# Designing a minibinder against YjhB

The target is the ADP-ribose pyrophosphatase YjhB, a NUDIX family protein from Hyphomicrobiales.

Target sequence: MTKPGTSSERPATDPVDGASVVLLKRTAVLLVRRNKPPFSAIWSFPGGHVEPGETPEAAARRELMEETGLSAGPLVSLGRHETGGTPSKHLEVFTCHYASGEPVAGDDVDRALFVPFEEVGGLPLTPGAIAFIAKAIAAGAAHKEDGACALASS

Starting minibinder: SSSSEEEEEEELFERLDEILEIADELQEMYLSGESSREEILERAIEFRERLGGLIKEAINRENSPPFMRPLRFAVYILKSLFKRVMGQ

Co-folded model of the target and the binder:
């Protein structure tokens, strides 16, 4: 949602506070259900705080493993998401495609599963999740099937 | 020209992003419980109308298959939101 697309952005950028990953498997997305405030019983992407000395990509991989037990393939950034609040927090949101394994909920979440696209809208989701799933779907098509999906001679 | 096609495709993605912000807003309205059923329905109708217009435009553009996949996802979201508004 807050992905930079404006030409008026300042050169300096704030460091990111967190990272998350939109992991796609066919026509489903990996979501976790939180079990602590402020998002108790709310579904979100795996993710969390970027630790000192850690890159946002490393944080996304670590949180994915901690919360779901899964290892990610190559990560592609979808851009930044600014969560409201005072102060605002910035998340770097990544995407990747599923390789293998079954999710197992970790200590910080009580559910972890691939949710079919047709079921996503029935879940209480963190703000911005729907838009980022759509971005991940678009990026996956371009990343995975560029030649088949975007004919150069069109 | 190819420049015109790039601008048109970029506009479609920008419009999809804007439309999906409405869907995210609807989720917040449900979570907060502060919005009336009528307010939620009005916003859901706006989502449907704008998505329908975008789908019509995308169909007229035969060489945008990557754009069609996230549109299908948006249709799933629309169906889910209307089920919730209509009490099903």
């Amino acid at each position: 949602m807050t992905k930079p697309g404006t030409s008026s952005e300042r050169p300096a950028t704030d460091p990111v506070d967190g990272a998350s990953v939109v992991l796609l498997k066919r026509t489903a997305v990996l979501l976790v259900r939180r079990n602590k405030p402020p998002f108790s019983a709310i579904w979100s992407f795996p993710g969390g705080h970027v630790e000192p000395g850690e890159t946002p990509e490393a944080a996304a991989r670590r949180e994915l493993m901690e919360e779901t037990g899964l290892s990610a393939g190559p990560l592609v950034s979808l851009g930044r998401h600014e969560t409201g609040g005072t102060p605002s927090k910035h998340l770097e949101v990544f995407t990747c495609h599923y390789a293998s394994g079954e999710p197992v909920a970790g200590d910080d979440v009580d559910r972890a599963l691939f949710v079919p696209f047709e079921e996503v809208g029935g879940l209480p989701l963190t703000p911005g999740a729907i838009a980022f799933i759509a971005k991940a779907i678009a990026a996956g098509a371009a990343h995975k099937e560029d030649g088949a999906c975007a004919l150069a001679s069109s | 020209s190819s420049s015109s096609e790039e601008e048109e495709e970029e506009e479609l993605f920008e419009r999809l992003d804007e439309i999906l912000e409405i869907a995210d807003e609807l989720q917040e309205m449900y979570l907060s419980g502060e919005s009336s059923r009528e307010e939620i329905l009005e916003r859901a109708i706006e989502f449907r109308e704008r998505l329908g217009g975008l789908i019509k435009e995308a169909i007229n553009r035969e060489n945008s298959p990557p754009f069609m996949r996230p549109l299908r996802f948006a249709v799933y979201i629309l169906k889910s939101l209307f089920k919730r508004v209509m009490g099903q």

Every structure and outcome here is computed, so gains and losses reflect predictions rather than measured affinities.

## The first helix and its acidic side chains

What does D17S do in the binder's first helix?

Predicted affinity falls. D17 forms a salt bridge with the target's K135, while the shorter, uncharged serine finds no lasting partner. The missing charge may contribute, though the bridge itself need not be the cause. The starting design remains the current lead.

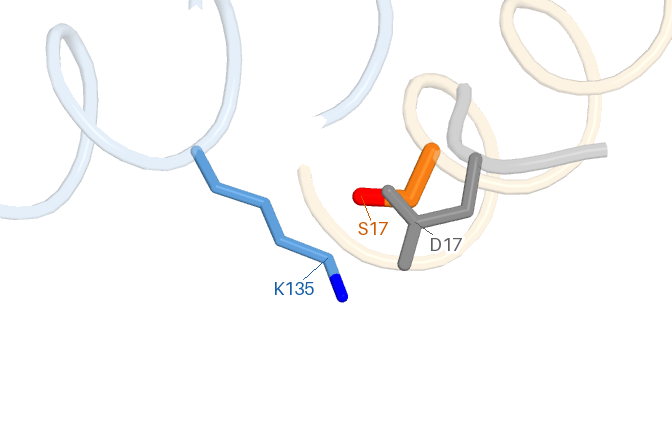
D17S beside the target's K135, with the old side chain in gray, the new one in orange and target residues in blue. Here and below, any dashes link polar atoms that lie close in one sampled model; the text counts only contacts that most of the models share.

What if D24E lengthens another acidic side chain?

The result is a large predicted loss. D24 hydrogen-bonds to the target backbone at G128, A129, I130 and A131, where a loop turns into a helix. Exposed backbone NH groups at the start of a helix suit a carboxylate well. Glutamate keeps the charge but bonds only to A131, which suggests that its extra carbon spoils the fit.

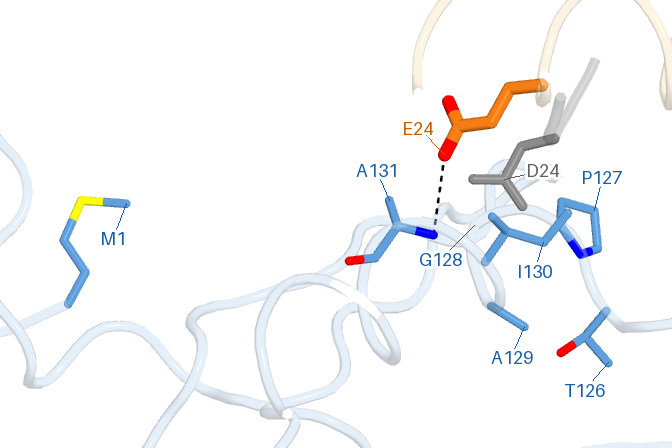
D24E beside the target stretch from T126 to A131.

How does the opposite exchange, E28D, fare a turn further along?

Predicted affinity holds about level, and the substitution is not kept. E28 rests against the target's P127, which aspartate only brushes, so close contact here seems to matter little.

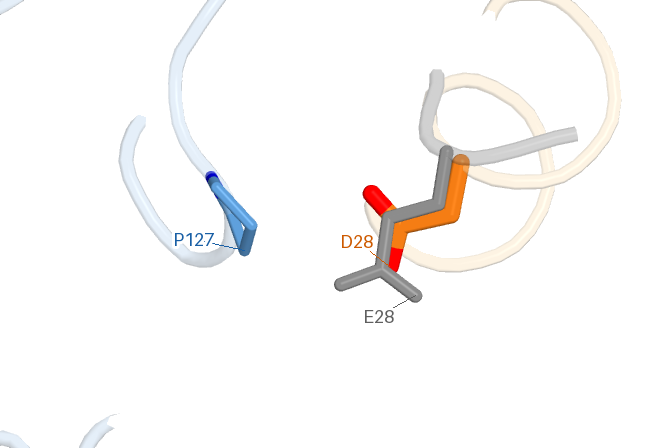
E28D next to the target's P127.

What happens when D24Q swaps an acid for an amide?

Predicted affinity falls sharply, and the binder can no longer be placed reliably on the target. Glutamine is both longer than aspartate and neutral. Taken with D24E, this suggests that the target backbone around G128 favors a short acid.

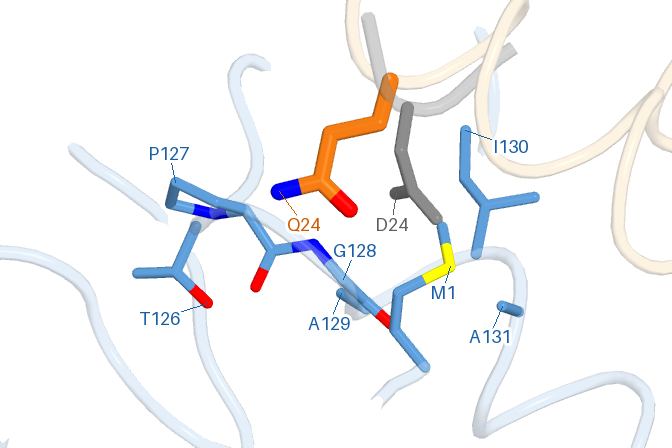
D24Q laid onto the current lead's pose, near target residues T126 to A131.

## The hydrophobic patch and its borders

What comes of pairing F13W in the first helix with R84E in the third?

There is little predicted change, and the current lead stays. Tryptophan lies against the target's A138 as phenylalanine does. E84 gives up arginine's hydrogen bond to the target's G121 backbone and only grazes G122. The binder's D17 also loses its salt bridge, so these polar contacts look dispensable, unless other changes compensate.

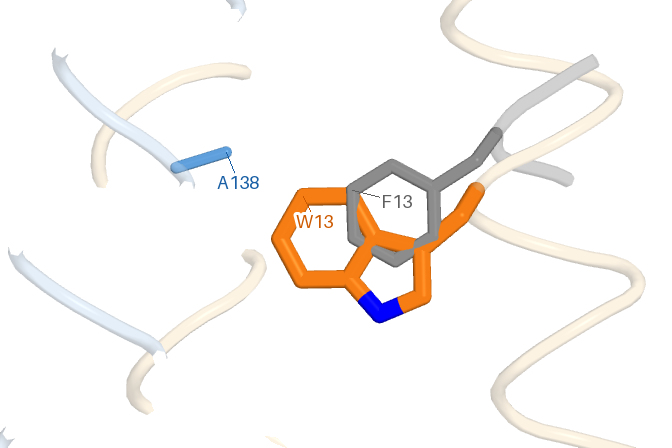
F13W beside the target's A138.

How does the third helix take F73W together with Y76N?

This round brings a large predicted loss. F73 sits in a hydrophobic patch formed by the target's F117, V120, I130, I133, A134 and I137. Tryptophan reaches the same residues and adds a hydrogen bond to the I130 backbone. Y76 leans on the target's F117 and E118, whereas asparagine hardly reaches E118. Either crowding by the larger ring or lost cover over F117 could be responsible.

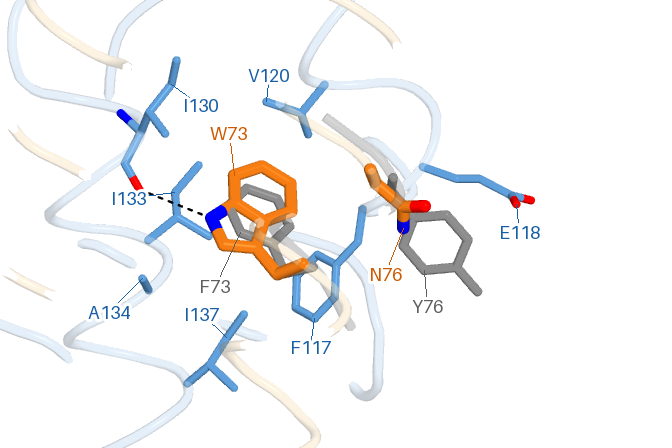
F73W and Y76N among the target's F117, E118, V120, I130, I133, A134 and I137.

What about Q27R combined with F73H?

Predicted affinity falls steeply, with no dependable model of the complex. In the current lead, Q27 hydrogen-bonds to the target's L123 backbone and touches I130. Arginine may be too long for that role, and histidine too polar for the hydrophobic patch, but the round cannot separate their effects.

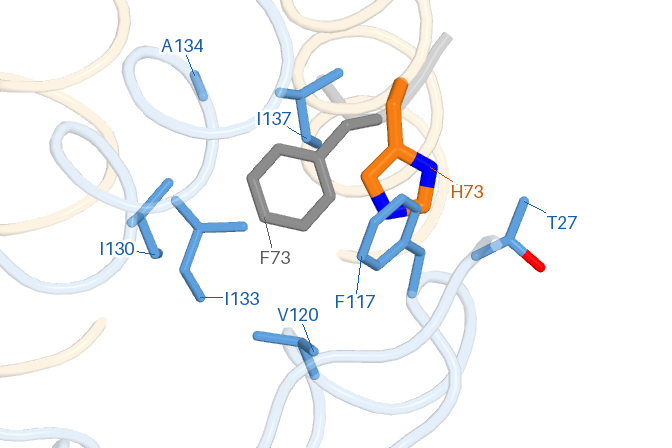
F73H superimposed on the current lead's pose, with target residues including F117, V120, I130 and I137.

What is the effect of removing a side chain with S80G?

The prediction scarcely moves, and serine stays. S80 sits against the target's G121, while glycine only skims G121 and G122. The binder's R84 picks up contact with G122, which may offset a small loss.

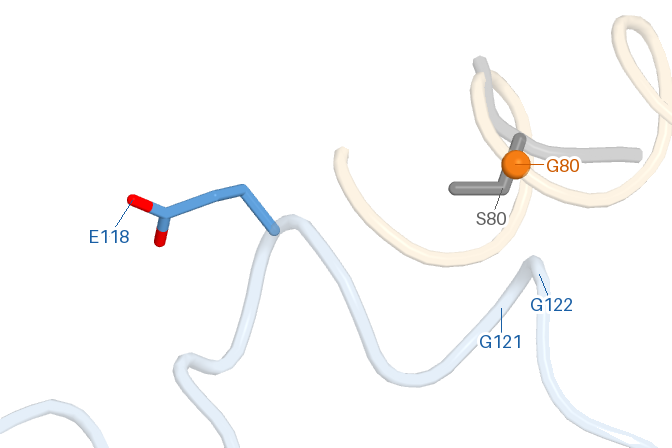
S80G near the target's E118, G121 and G122.

Where do N63T and F73L take the design?

They produce a large predicted loss. Binder position 63 lies in a loop and makes no consistent target contact with either residue. L73 still meets the target's F117, I133, A134 and I137 but lets go of V120 and I130. An underfilled patch is the likelier explanation, although F73L is not tested alone.

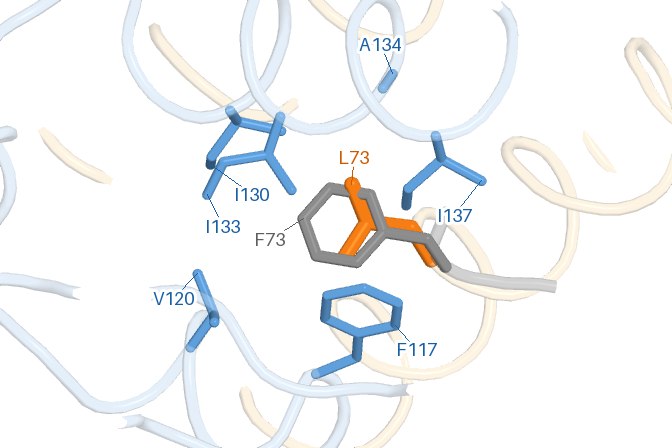
F73L against the target's F117, V120, I130, I133, A134 and I137.

## Along the third helix

What follows from P65R together with Y76H?

Predicted affinity rises, and this variant becomes the current lead. P65 has only a glancing contact with the target's C149, and arginine has no stable one. H76 lies against the target's F117 and E118 as tyrosine does. The binder's S80 gains a hydrogen bond to the E118 backbone, while its D24 loses some backbone bonds. These contacts do not clearly explain the gain, and neither substitution can claim it alone.

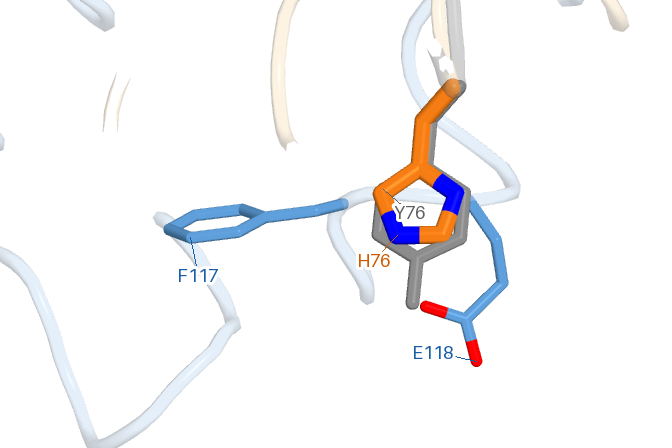
Y76H beside the target's F117 and E118.

How do the neighboring substitutions H76K and I77F perform?

The pair gives a predicted loss and is dropped. Lysine keeps only faint contact with the target's F117 and E118. I77 touches the target's V120 and I130, whereas phenylalanine trades V120 for G121, and the binder's F73 loses V120 too. A looser fit over this part of the target is a plausible cause, to which either substitution could contribute.

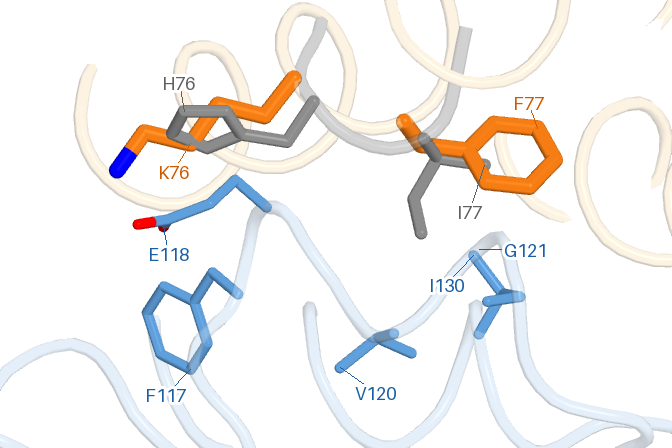
H76K and I77F with the target's F117, E118, V120, G121 and I130.

What does P70T do on its own?

It yields a predicted gain and joins P65R and Y76H in the current lead. Proline presses against the target's I137 and A138, while threonine only lightly meets these and A134. Elsewhere, the binder's D24 recovers its bonds to the target's A129 and A131 backbone, although D17 loses its salt bridge. Proline lacks the backbone NH used in helical hydrogen bonding, so replacing it may let the helix, and with it the binder, settle more favorably.

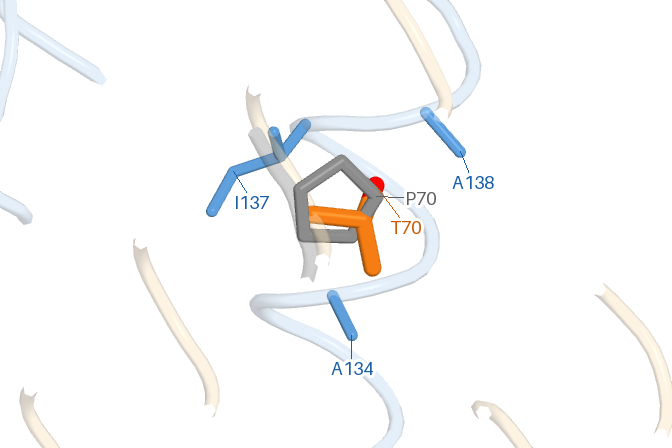
P70T near the target's A134, I137 and A138.

## The flanks of the interface

What happens with L20D and R84F together?

Predicted affinity falls a long way, and the binder's placement becomes uncertain. In the current lead, L20 sits loosely by the target's I130 and A134, while R84 touches the target's G122 and hydrogen-bonds to the L123 backbone. Aspartate would put a charge beside nonpolar surface, and a phenylalanine side chain cannot make arginine's bond. The earlier tolerance of R84E casts more suspicion on L20D, without proving the case.

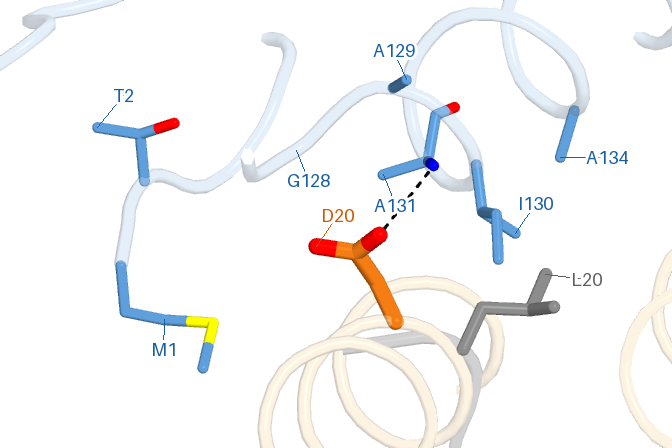
L20D overlaid on the current lead's pose, near target residues G128 to A131 and A134.

How does the interface respond to R69Y and H76E?

Predicted affinity is essentially unchanged, so neither is carried forward. R69 contacts and hydrogen-bonds to the target's H143, while tyrosine rests on A141 instead. E76 keeps histidine's contacts with the target's F117 and E118, despite the like charge on E118. Covering this surface may matter more than having a ring at position 76.

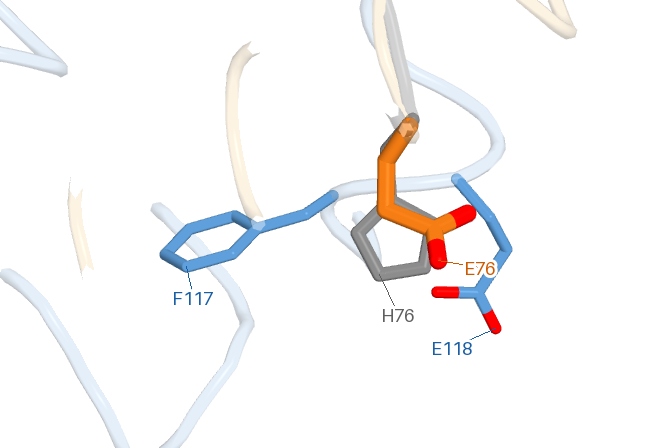
H76E beside the target's F117 and E118.

What if L20F supplies a larger nonpolar side chain?

No clear predicted gain or loss results, and leucine stays. Phenylalanine makes firmer contact with the target's I130 and A134, and the binder's F73 regains the target's V120. The position apparently has room for a ring, but added contact does not guarantee a better prediction.

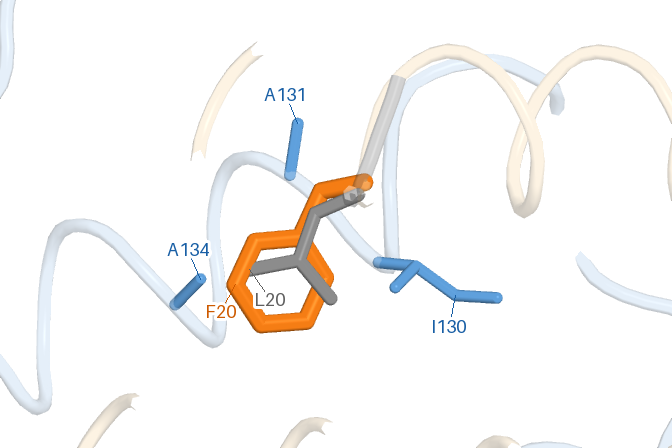
L20F next to the target's I130, A131 and A134.

What comes of combining P66Y with I77L?

Predicted affinity falls, leaving the current lead in place. Y66 rests on the target's A138 just as proline does. L77 keeps the target's I130 but loses V120, as phenylalanine does at this position. Isoleucine's shape may therefore suit the site, though both replacements come with a second substitution.

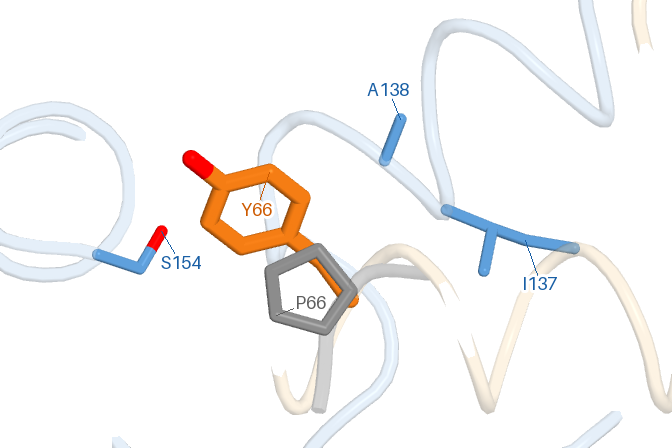
P66Y near the target's I137, A138 and S154.

## The whole interface

The best design overall carries P65R, P70T and Y76H. It shows a large predicted gain over the start, and its interface is modelled with confidence.

Final minibinder: SSSSEEEEEEELFERLDEILEIADELQEMYLSGESSREEILERAIEFRERLGGLIKEAINRENSRPFMRTLRFAVHILKSLFKRVMGQ

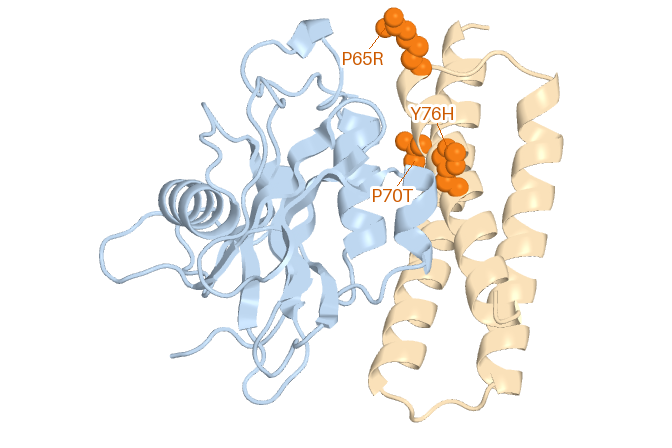
The final complex, with the target in pale blue, the binder in pale orange and side chains that differ from the start as orange spheres.

The predictions favor a binder with a polar anchor and a hydrophobic one. Aspartate at position 24 meets the target backbone from G128 to A131, and phenylalanine at 73 fills the target patch around F117, I130, I133, A134 and I137. A longer side chain at 24 brings a large predicted loss, as does every round that replaces F73, though always alongside another substitution.

Around these anchors, the favored binder has Q27 bonding to the target's L123 and L125 backbone, I77 spanning the target's V120 and I130, and a residue such as histidine at 76 that stays against the target's F117 and E118. Threonine is preferred to proline at 70, the only predicted gain traced to a single substitution.

Binder positions 13, 28, 69 and 80 appear more forgiving, and 20 accepts either leucine or phenylalanine. On the weaker evidence of paired substitutions, the predictions discourage an acid at 20, side chains at 76 that pull away from the target's F117, and replacements at 77 that give up the target's V120.